The target was an Amphi-Trp domain-containing protein from Kribbella, and the sequence used may represent just one domain of it.

Target sequence: MDSWRDTASEEAQEALDDLFEAALELAEMQVAKQGGFNPFAVTVTAEGVASVEMTYEEPDISRIFDVLWDGLRAQRDEVAAVAVVADVRIDEDGWTDGIRVEAEHREGIALEIVAPYRRRRLRRSVELGEFGLSEGQRRVW

The site lay mainly on helices near the target's N-terminus, where Arg5 and the hydrophobic Phe20 and Leu24 sat among many acidic residues, including Glu10, Glu14, Asp17, Asp18 and Glu21. Beside them ran a C-terminal loop and strand carrying Glu130, Phe131 and Leu133.

The binder was a nanobody, numbered here sequentially along its chain rather than by an antibody convention.

Starting binder: QVQLQESGGGLVQPGGSLRLSCAASGSTEIFFLMGWYRQPPGKQREWVATINVGGLEEYADSVKGRFAISRDNAKNTVYLQMNDLKPEDTAVYYCNARRLGQSSWGQGTQVTVSS

Predicted starting complex, target first:
Amino acid sequence: MDSWRDTASEEAQEALDDLFEAALELAEMQVAKQGGFNPFAVTVTAEGVASVEMTYEEPDISRIFDVLWDGLRAQRDEVAAVAVVADVRIDEDGWTDGIRVEAEHREGIALEIVAPYRRRRLRRSVELGEFGLSEGQRRVW
Amino acid sequence: QVQLQESGGGLVQPGGSLRLSCAASGSTEIFFLMGWYRQPPGKQREWVATINVGGLEEYADSVKGRFAISRDNAKNTVYLQMNDLKPEDTAVYYCNARRLGQSSWGQGTQVTVSS
């Protein structure tokens, strides 16, 4: 399938690239610190600065995702792009964990990136594998 | 201040190959995204290829299968291997590097495909 970049505006490309970078950086920080993370949301506004909406503790994981997506829909007129970030199990070339970024831009672009990861406990750092990109689901726009 | 310097452009016959390089200086940080754009004569700049920190490569349909992008993070350098070059690939090729809150562009290198 053709790259989403062929048809996306430069502003949409920049917003989604900023969103992915911010989401990854925050997830990596938590993985390095704690070995994993609870789902959270990231937004990009007209100001071009990524804004992070952290979830509160929730015993039912499915309700956490519903709360995050509902919160993002409530902001649909105020943001240019949004993502929900999750710590997921994967089975990919010796990788067992991944950071999943489900992203959407107001121009109608929906993408999913999965970044495989390993925590390096001795260095308190995160090693990343090769990212996967796939079509995402439209949930906000 | 980050500065990008392209090299490797030139004149080549149709079917030939060139390898472009773009080195970033003024920063030791790894850019989230590096890529190549081109401006054909009399046309607007168009996207060619990008590669992110996770090794995800994306290509414009017009170059898919003929061009290959890669990066060397230790050298803060991105490359574009261009094979099976065609006259319509003639353009000034620009390197781009992006990080949150900034986008940097090179000065451009001319690629001319002509017999």

Each trial made a mutation in the current lead, the best design up to that point. All structures and outcomes here were predicted by computation, and none was tested experimentally.

## Trial 1: Ser103

The first trial put asparagine in place of Ser103, a residue in the binder's CDR3 that had no steady contact with the target. Predicted binding deteriorated, and the starting design remained the lead.

Asn103 formed a hydrogen bond to the target's Glu14, so the contacts did not explain the loss. A new hydrogen bond need not be a net gain, since both partners must give up bonds to water to make it.

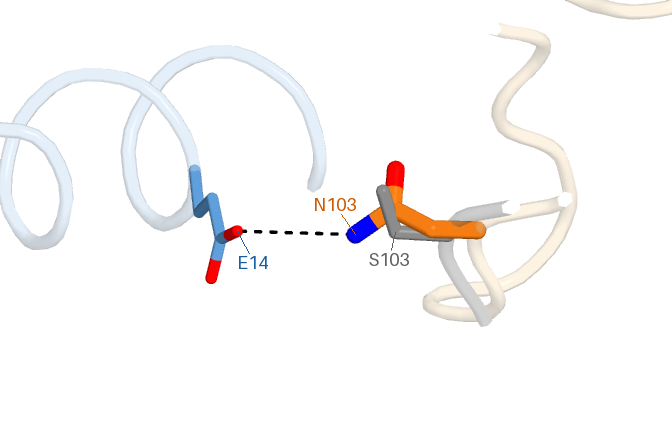
Asparagine in place of Ser103 near the target's Glu14, with the old side chain gray, the new one orange and target residues blue. Each close-up shows one of several predicted models, with close polar atoms joined by dashes; the description keeps to bonds found in a majority of the models.

## Trial 2: Thr50

Valine was put in place of Thr50, a CDR2 residue that hydrogen-bonded to the target's Arg5. Carrying this mutation, the nanobody was predicted to be a much weaker binder than the current lead, which was kept.

Val50 made no steady target contact, and the binder adopted a different pose. Valine has nearly the shape of threonine but a methyl where the hydroxyl was, which suggested that a small polar group mattered next to Arg5.

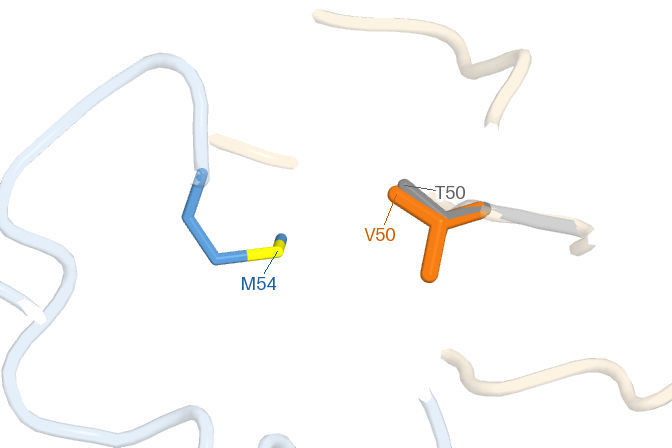
Valine in place of Thr50, with the two designs superimposed and the target's Met54 drawn.

## Trial 3: Gly55

Arginine went in place of Gly55, a CDR2 residue with no steady target contact. The predicted outcome was a gain of affinity, and this variant became the current lead.

Arg55 packed against the target's Glu130. A long, positively charged side chain probably suited this spot because it could reach an acidic residue that glycine had left unused.

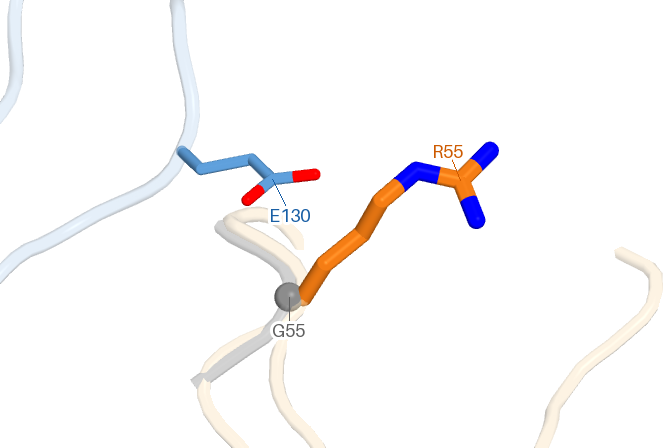
Arginine in place of Gly55, beside the target's Glu130.

## Trial 4: Gly54

Next came tyrosine in place of Gly54, whose backbone in CDR2 hydrogen-bonded to the backbone of the target's Phe131. With this modification, modelled affinity fell sharply, and the lead was unchanged.

Tyr54 packed on the target's Leu24, Leu128 and Phe131 and hydrogen-bonded to Glu28. However, the backbone bond disappeared, the binder's Asn52 and Val53 lost their packing on Phe131, and Arg55 lost Glu130. The ring seemed to have made its own contacts at the price of pushing the rest of the loop away.

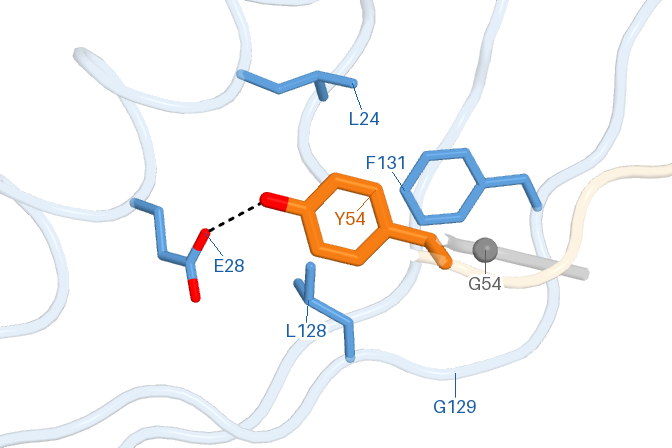
Tyrosine in place of Gly54, among the target's Leu24, Glu28, Leu128, Gly129 and Phe131.

## Trial 5: Leu56

This trial placed aspartate in place of Leu56, which packed from CDR2 against the target's Leu133. Predicted binding deteriorated severely, so Leu56 stayed.

The variant could not be placed on the target with confidence, leaving no new contacts to interpret. The likely cause was the exchange of a hydrophobic contact for a charge, which is costly to bury against leucine and unwelcome on an acidic surface.

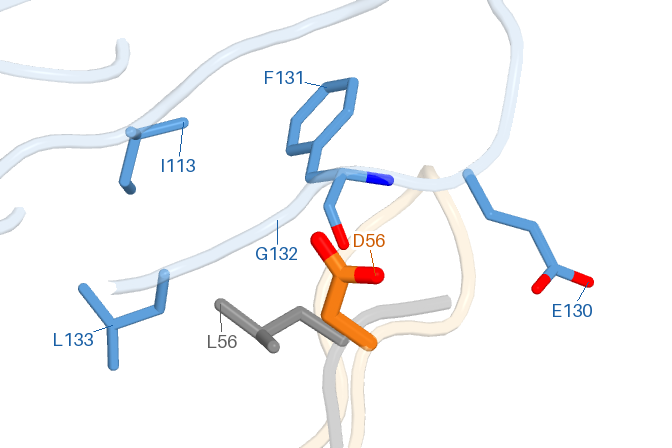
Aspartate in place of Leu56, overlaid on the earlier pose near the target's Ile113, Glu130, Phe131, Gly132 and Leu133.

## Trial 6: Glu58

Leucine was tried in place of Glu58. This CDR2 glutamate hydrogen-bonded to the target's Ser3 and Trp4, formed a salt bridge with Arg5 and packed on Leu133. With leucine, the nanobody was expected to bind far more weakly than the current lead, and the mutation was dropped.

No reliable pose emerged. Leucine could in principle pack on Leu133, but it can form neither side-chain hydrogen bonds nor a salt bridge. The carboxylate was probably an anchor for the target's N-terminus.

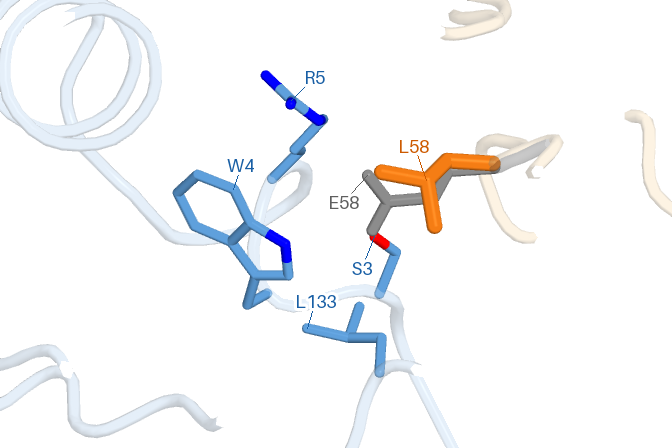
Leucine in place of Glu58, overlaid on the earlier pose with the target's Ser3, Trp4, Arg5 and Leu133.

## Trial 7: Arg99

Glutamine was put in place of Arg99, a CDR3 residue that only grazed the target's Glu21. The prediction was a loss of affinity, and the lead kept its arginine.

Gln99 brushed Glu21 just as lightly, so direct contacts offered no explanation. One possibility was that the positive charge had helped from a distance, by attraction to the acidic helix.

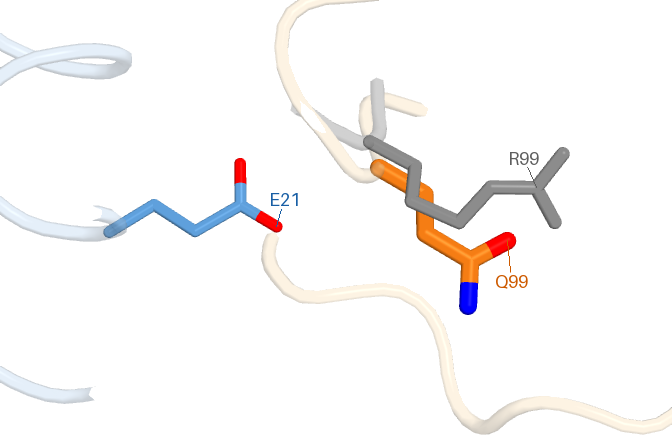
Glutamine in place of Arg99, near the target's Glu21.

## Trial 8: Gly54

This mutation was leucine in place of Gly54, the CDR2 residue whose backbone paired with that of the target's Phe131. Computed affinity fell steeply, and the lead stood.

The model found no convincing arrangement for the complex. Together with the tyrosine result, this suggested that the position had little tolerance for bulk, aromatic or aliphatic. Glycine may have allowed the close approach, or the backbone shape, that the pairing required.

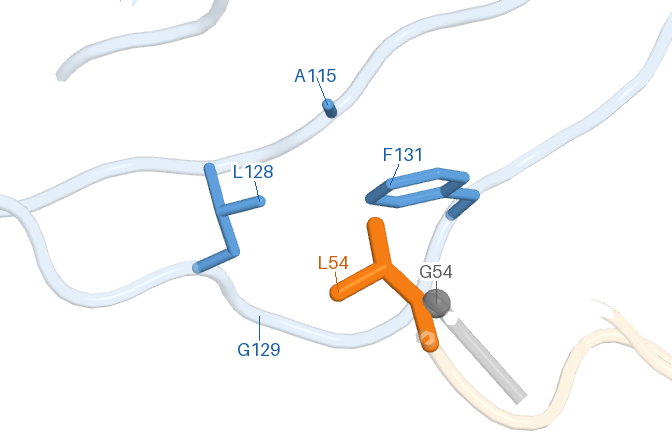
Leucine in place of Gly54, overlaid on the earlier pose with the target's Ala115, Leu128, Gly129 and Phe131.

## Trial 9: Tyr59

Leucine went in place of Tyr59, a CDR2 residue in marginal contact with the target's Ser3 and Asp6. Predicted binding remained comparable, and the mutation was not carried forward.

Leu59 just brushed Ser3, and elsewhere the binder's Arg55 no longer packed on Glu130, without an evident overall cost. Position 59 appeared peripheral, with little depending on its aromatic ring.

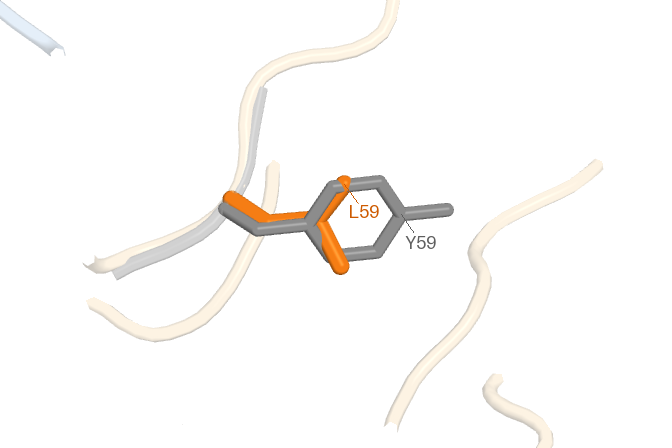
Leucine in place of Tyr59, with no target residue close enough to be drawn.

## Trial 10: Asn52

Serine was introduced in place of Asn52, which packed from CDR2 on the target's Phe131. Carrying serine, the nanobody was a weaker binder than the current lead in the prediction, so asparagine was retained.

Ser52 still packed on Phe131, leaving the cause unclear. The shorter side chain may have covered the ring less fully or supported the loop less well.

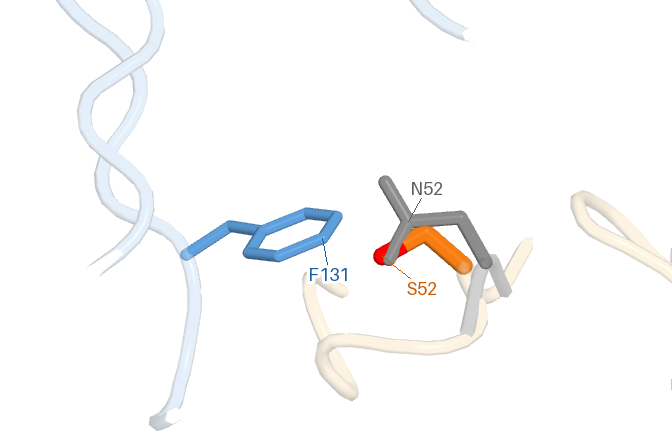
Serine in place of Asn52, beside the target's Phe131.

## Trial 11: Gly101

Leucine was put in place of Gly101, a CDR3 residue that lightly touched the target's Asp18 and Glu21. The predicted outcome was a large loss of affinity, and the lead did not change.

There was no trustworthy pose to inspect. Leucine may have crowded the helix, presented a greasy surface to its carboxylates, or restricted a bend in the loop that glycine allowed.

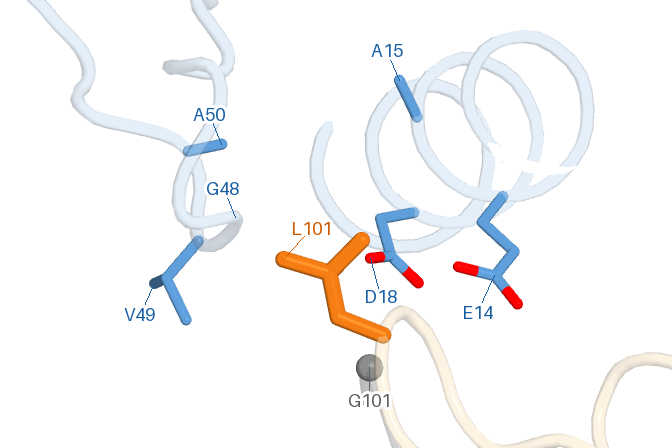
Leucine in place of Gly101, overlaid on the earlier pose with the target's Glu14, Ala15, Asp18, Gly48, Val49 and Ala50.

## Trial 12: Leu33

Alanine was tried in place of Leu33, a CDR1 residue that packed on the target's Asp17. With this modification, modelled affinity rose, and the variant, which also carried Arg55, became the current lead.

Ala33 hardly reached Asp17, but the binder's Phe32 now packed on that residue, while framework Tyr37 packed on the target's Glu10 and hydrogen-bonded to Gln13. The binder's Arg98 gave up a salt bridge with Asp18. Removing a bulky hydrophobic group from beside a carboxylate probably let the helix settle more closely against the surrounding binder residues.

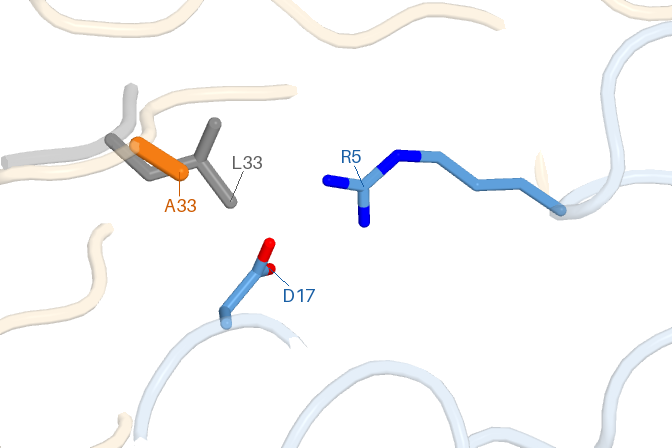
Alanine in place of Leu33, near the target's Arg5 and Asp17.

## Trial 13: Leu100

Isoleucine went in place of Leu100, a CDR3 residue that packed on the target's Asp18 and Glu21 and hydrogen-bonded to Glu21 through its backbone. Predicted binding deteriorated greatly, and Leu100 was kept.

The pose shifted, and Ile100 packed instead on the target's Phe20, Ile113 and Leu133. The binder's Glu58 lost its hydrogen bond to Ser3, and Arg98 lost its packing on Gln13 and Asp17. Isoleucine branches closer to the backbone than leucine does, which may have disfavored the loop shape that fitted the helix.

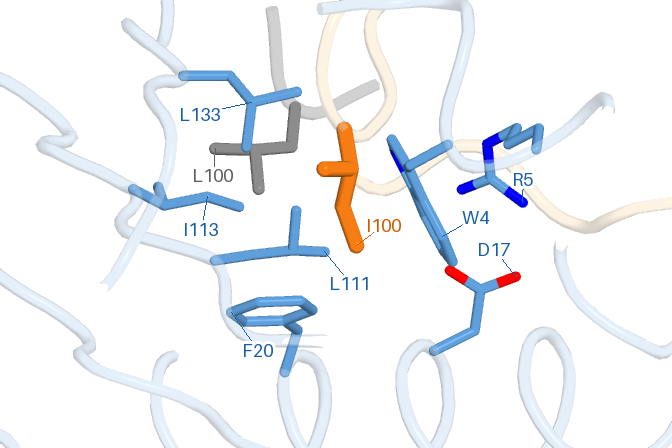
Isoleucine in place of Leu100, with the designs superimposed and the target's Trp4, Arg5, Asp17, Phe20, Leu111, Ile113 and Leu133 drawn.

## Trial 14: Thr50

Glutamate was placed in CDR2 in place of Thr50, which in the current lead packed on the target's Arg5. This variant was predicted to be a far weaker binder than the lead and was set aside.

Glu50 also packed on Arg5, but it formed no salt bridge and brought its negative charge close to the target's Asp17. Repulsion probably contributed to the loss. Taken with the valine result, this pointed to a preference for a small, polar, uncharged side chain.

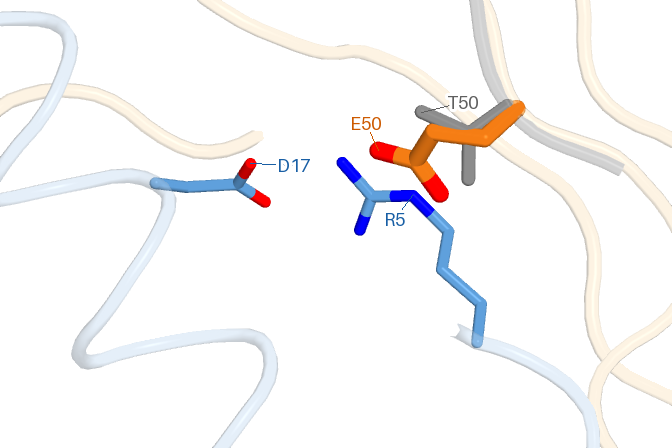
Glutamate in place of Thr50, near the target's Arg5 and Asp17.

## Trial 15: Arg98

Asparagine was put in place of Arg98. This CDR3 arginine packed on the target's Gln13, Glu14 and Asp17 and formed a salt bridge with Asp17, although it also lay near the like-charged Arg5. The prediction was a heavy loss of affinity, and the lead was retained.

The variant's position on the target was too uncertain to assign contacts. Short, neutral asparagine presumably lacked both the reach and the charge to engage the helix, and any relief of repulsion from Arg5 did not compensate.

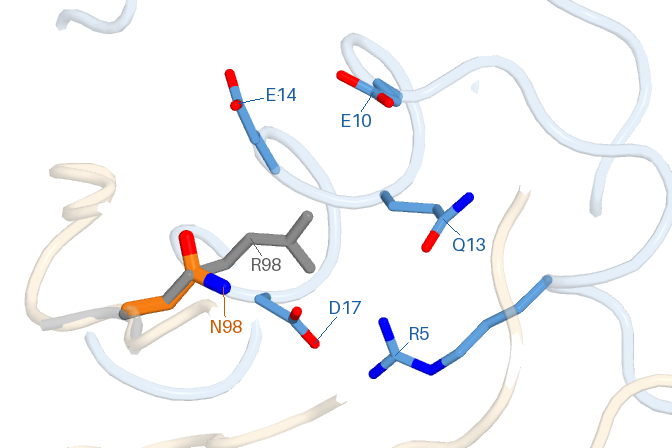
Asparagine in place of Arg98, overlaid on the earlier pose with the target's Arg5, Glu10, Gln13, Glu14 and Asp17.

## The final design

The best design overall carried arginine in place of Gly55 and alanine in place of Leu33. It was predicted to bind far better than the starting nanobody, and its interface was modelled with confidence.

Final binder: QVQLQESGGGLVQPGGSLRLSCAASGSTEIFFAMGWYRQPPGKQREWVATINVGRLEEYADSVKGRFAISRDNAKNTVYLQMNDLKPEDTAVYYCNARRLGQSSWGQGTQVTVSS

In this complex, the binder's Arg55 formed a salt bridge with the target's Glu130, and framework residues Tyr37, Arg45 and Trp105 met Glu10. The binder's Ser103, unmutated, now hydrogen-bonded to Glu14.

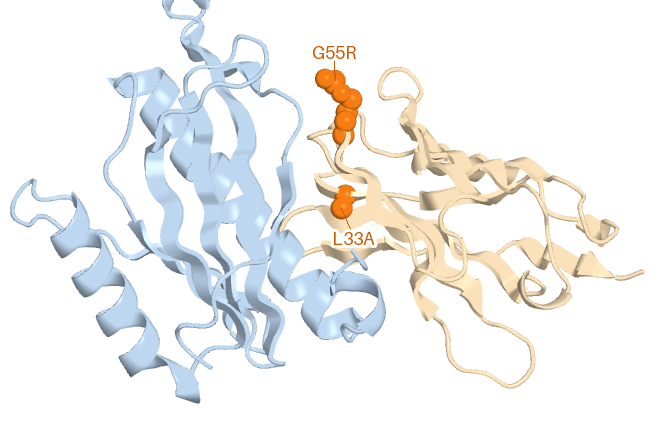
The whole final complex, with the target pale blue, the binder pale orange and the side chains that differ from the start shown as orange spheres.

## What the target wanted from a binder

Along the target's C-terminal loop and strand, the predictions favored a close-fitting CDR2: glycine at 54 for backbone pairing with Phe131, asparagine over serine at 52, arginine at 55 for Glu130, and hydrophobic leucine at 56 for Leu133. Near the target's Arg5, they favored a carboxylate at binder position 58 but small, neutral threonine at 50.

Against the acidic helix, they favored arginine at binder positions 98 and 99, leucine at 100, and small residues at 33, 101 and 103. The binder's Phe32 covered the target's Phe20 and Leu24, though it was never varied.

The changes to avoid, by these predictions, were bulk at the binder's Gly54 or Gly101, acidic residues at 50 or 56, loss of charge at 58, 98 or 99, and even the look-alike swaps to valine at 50 and isoleucine at 100. New contacts at a mutated residue counted for little when they displaced the rest of the interface.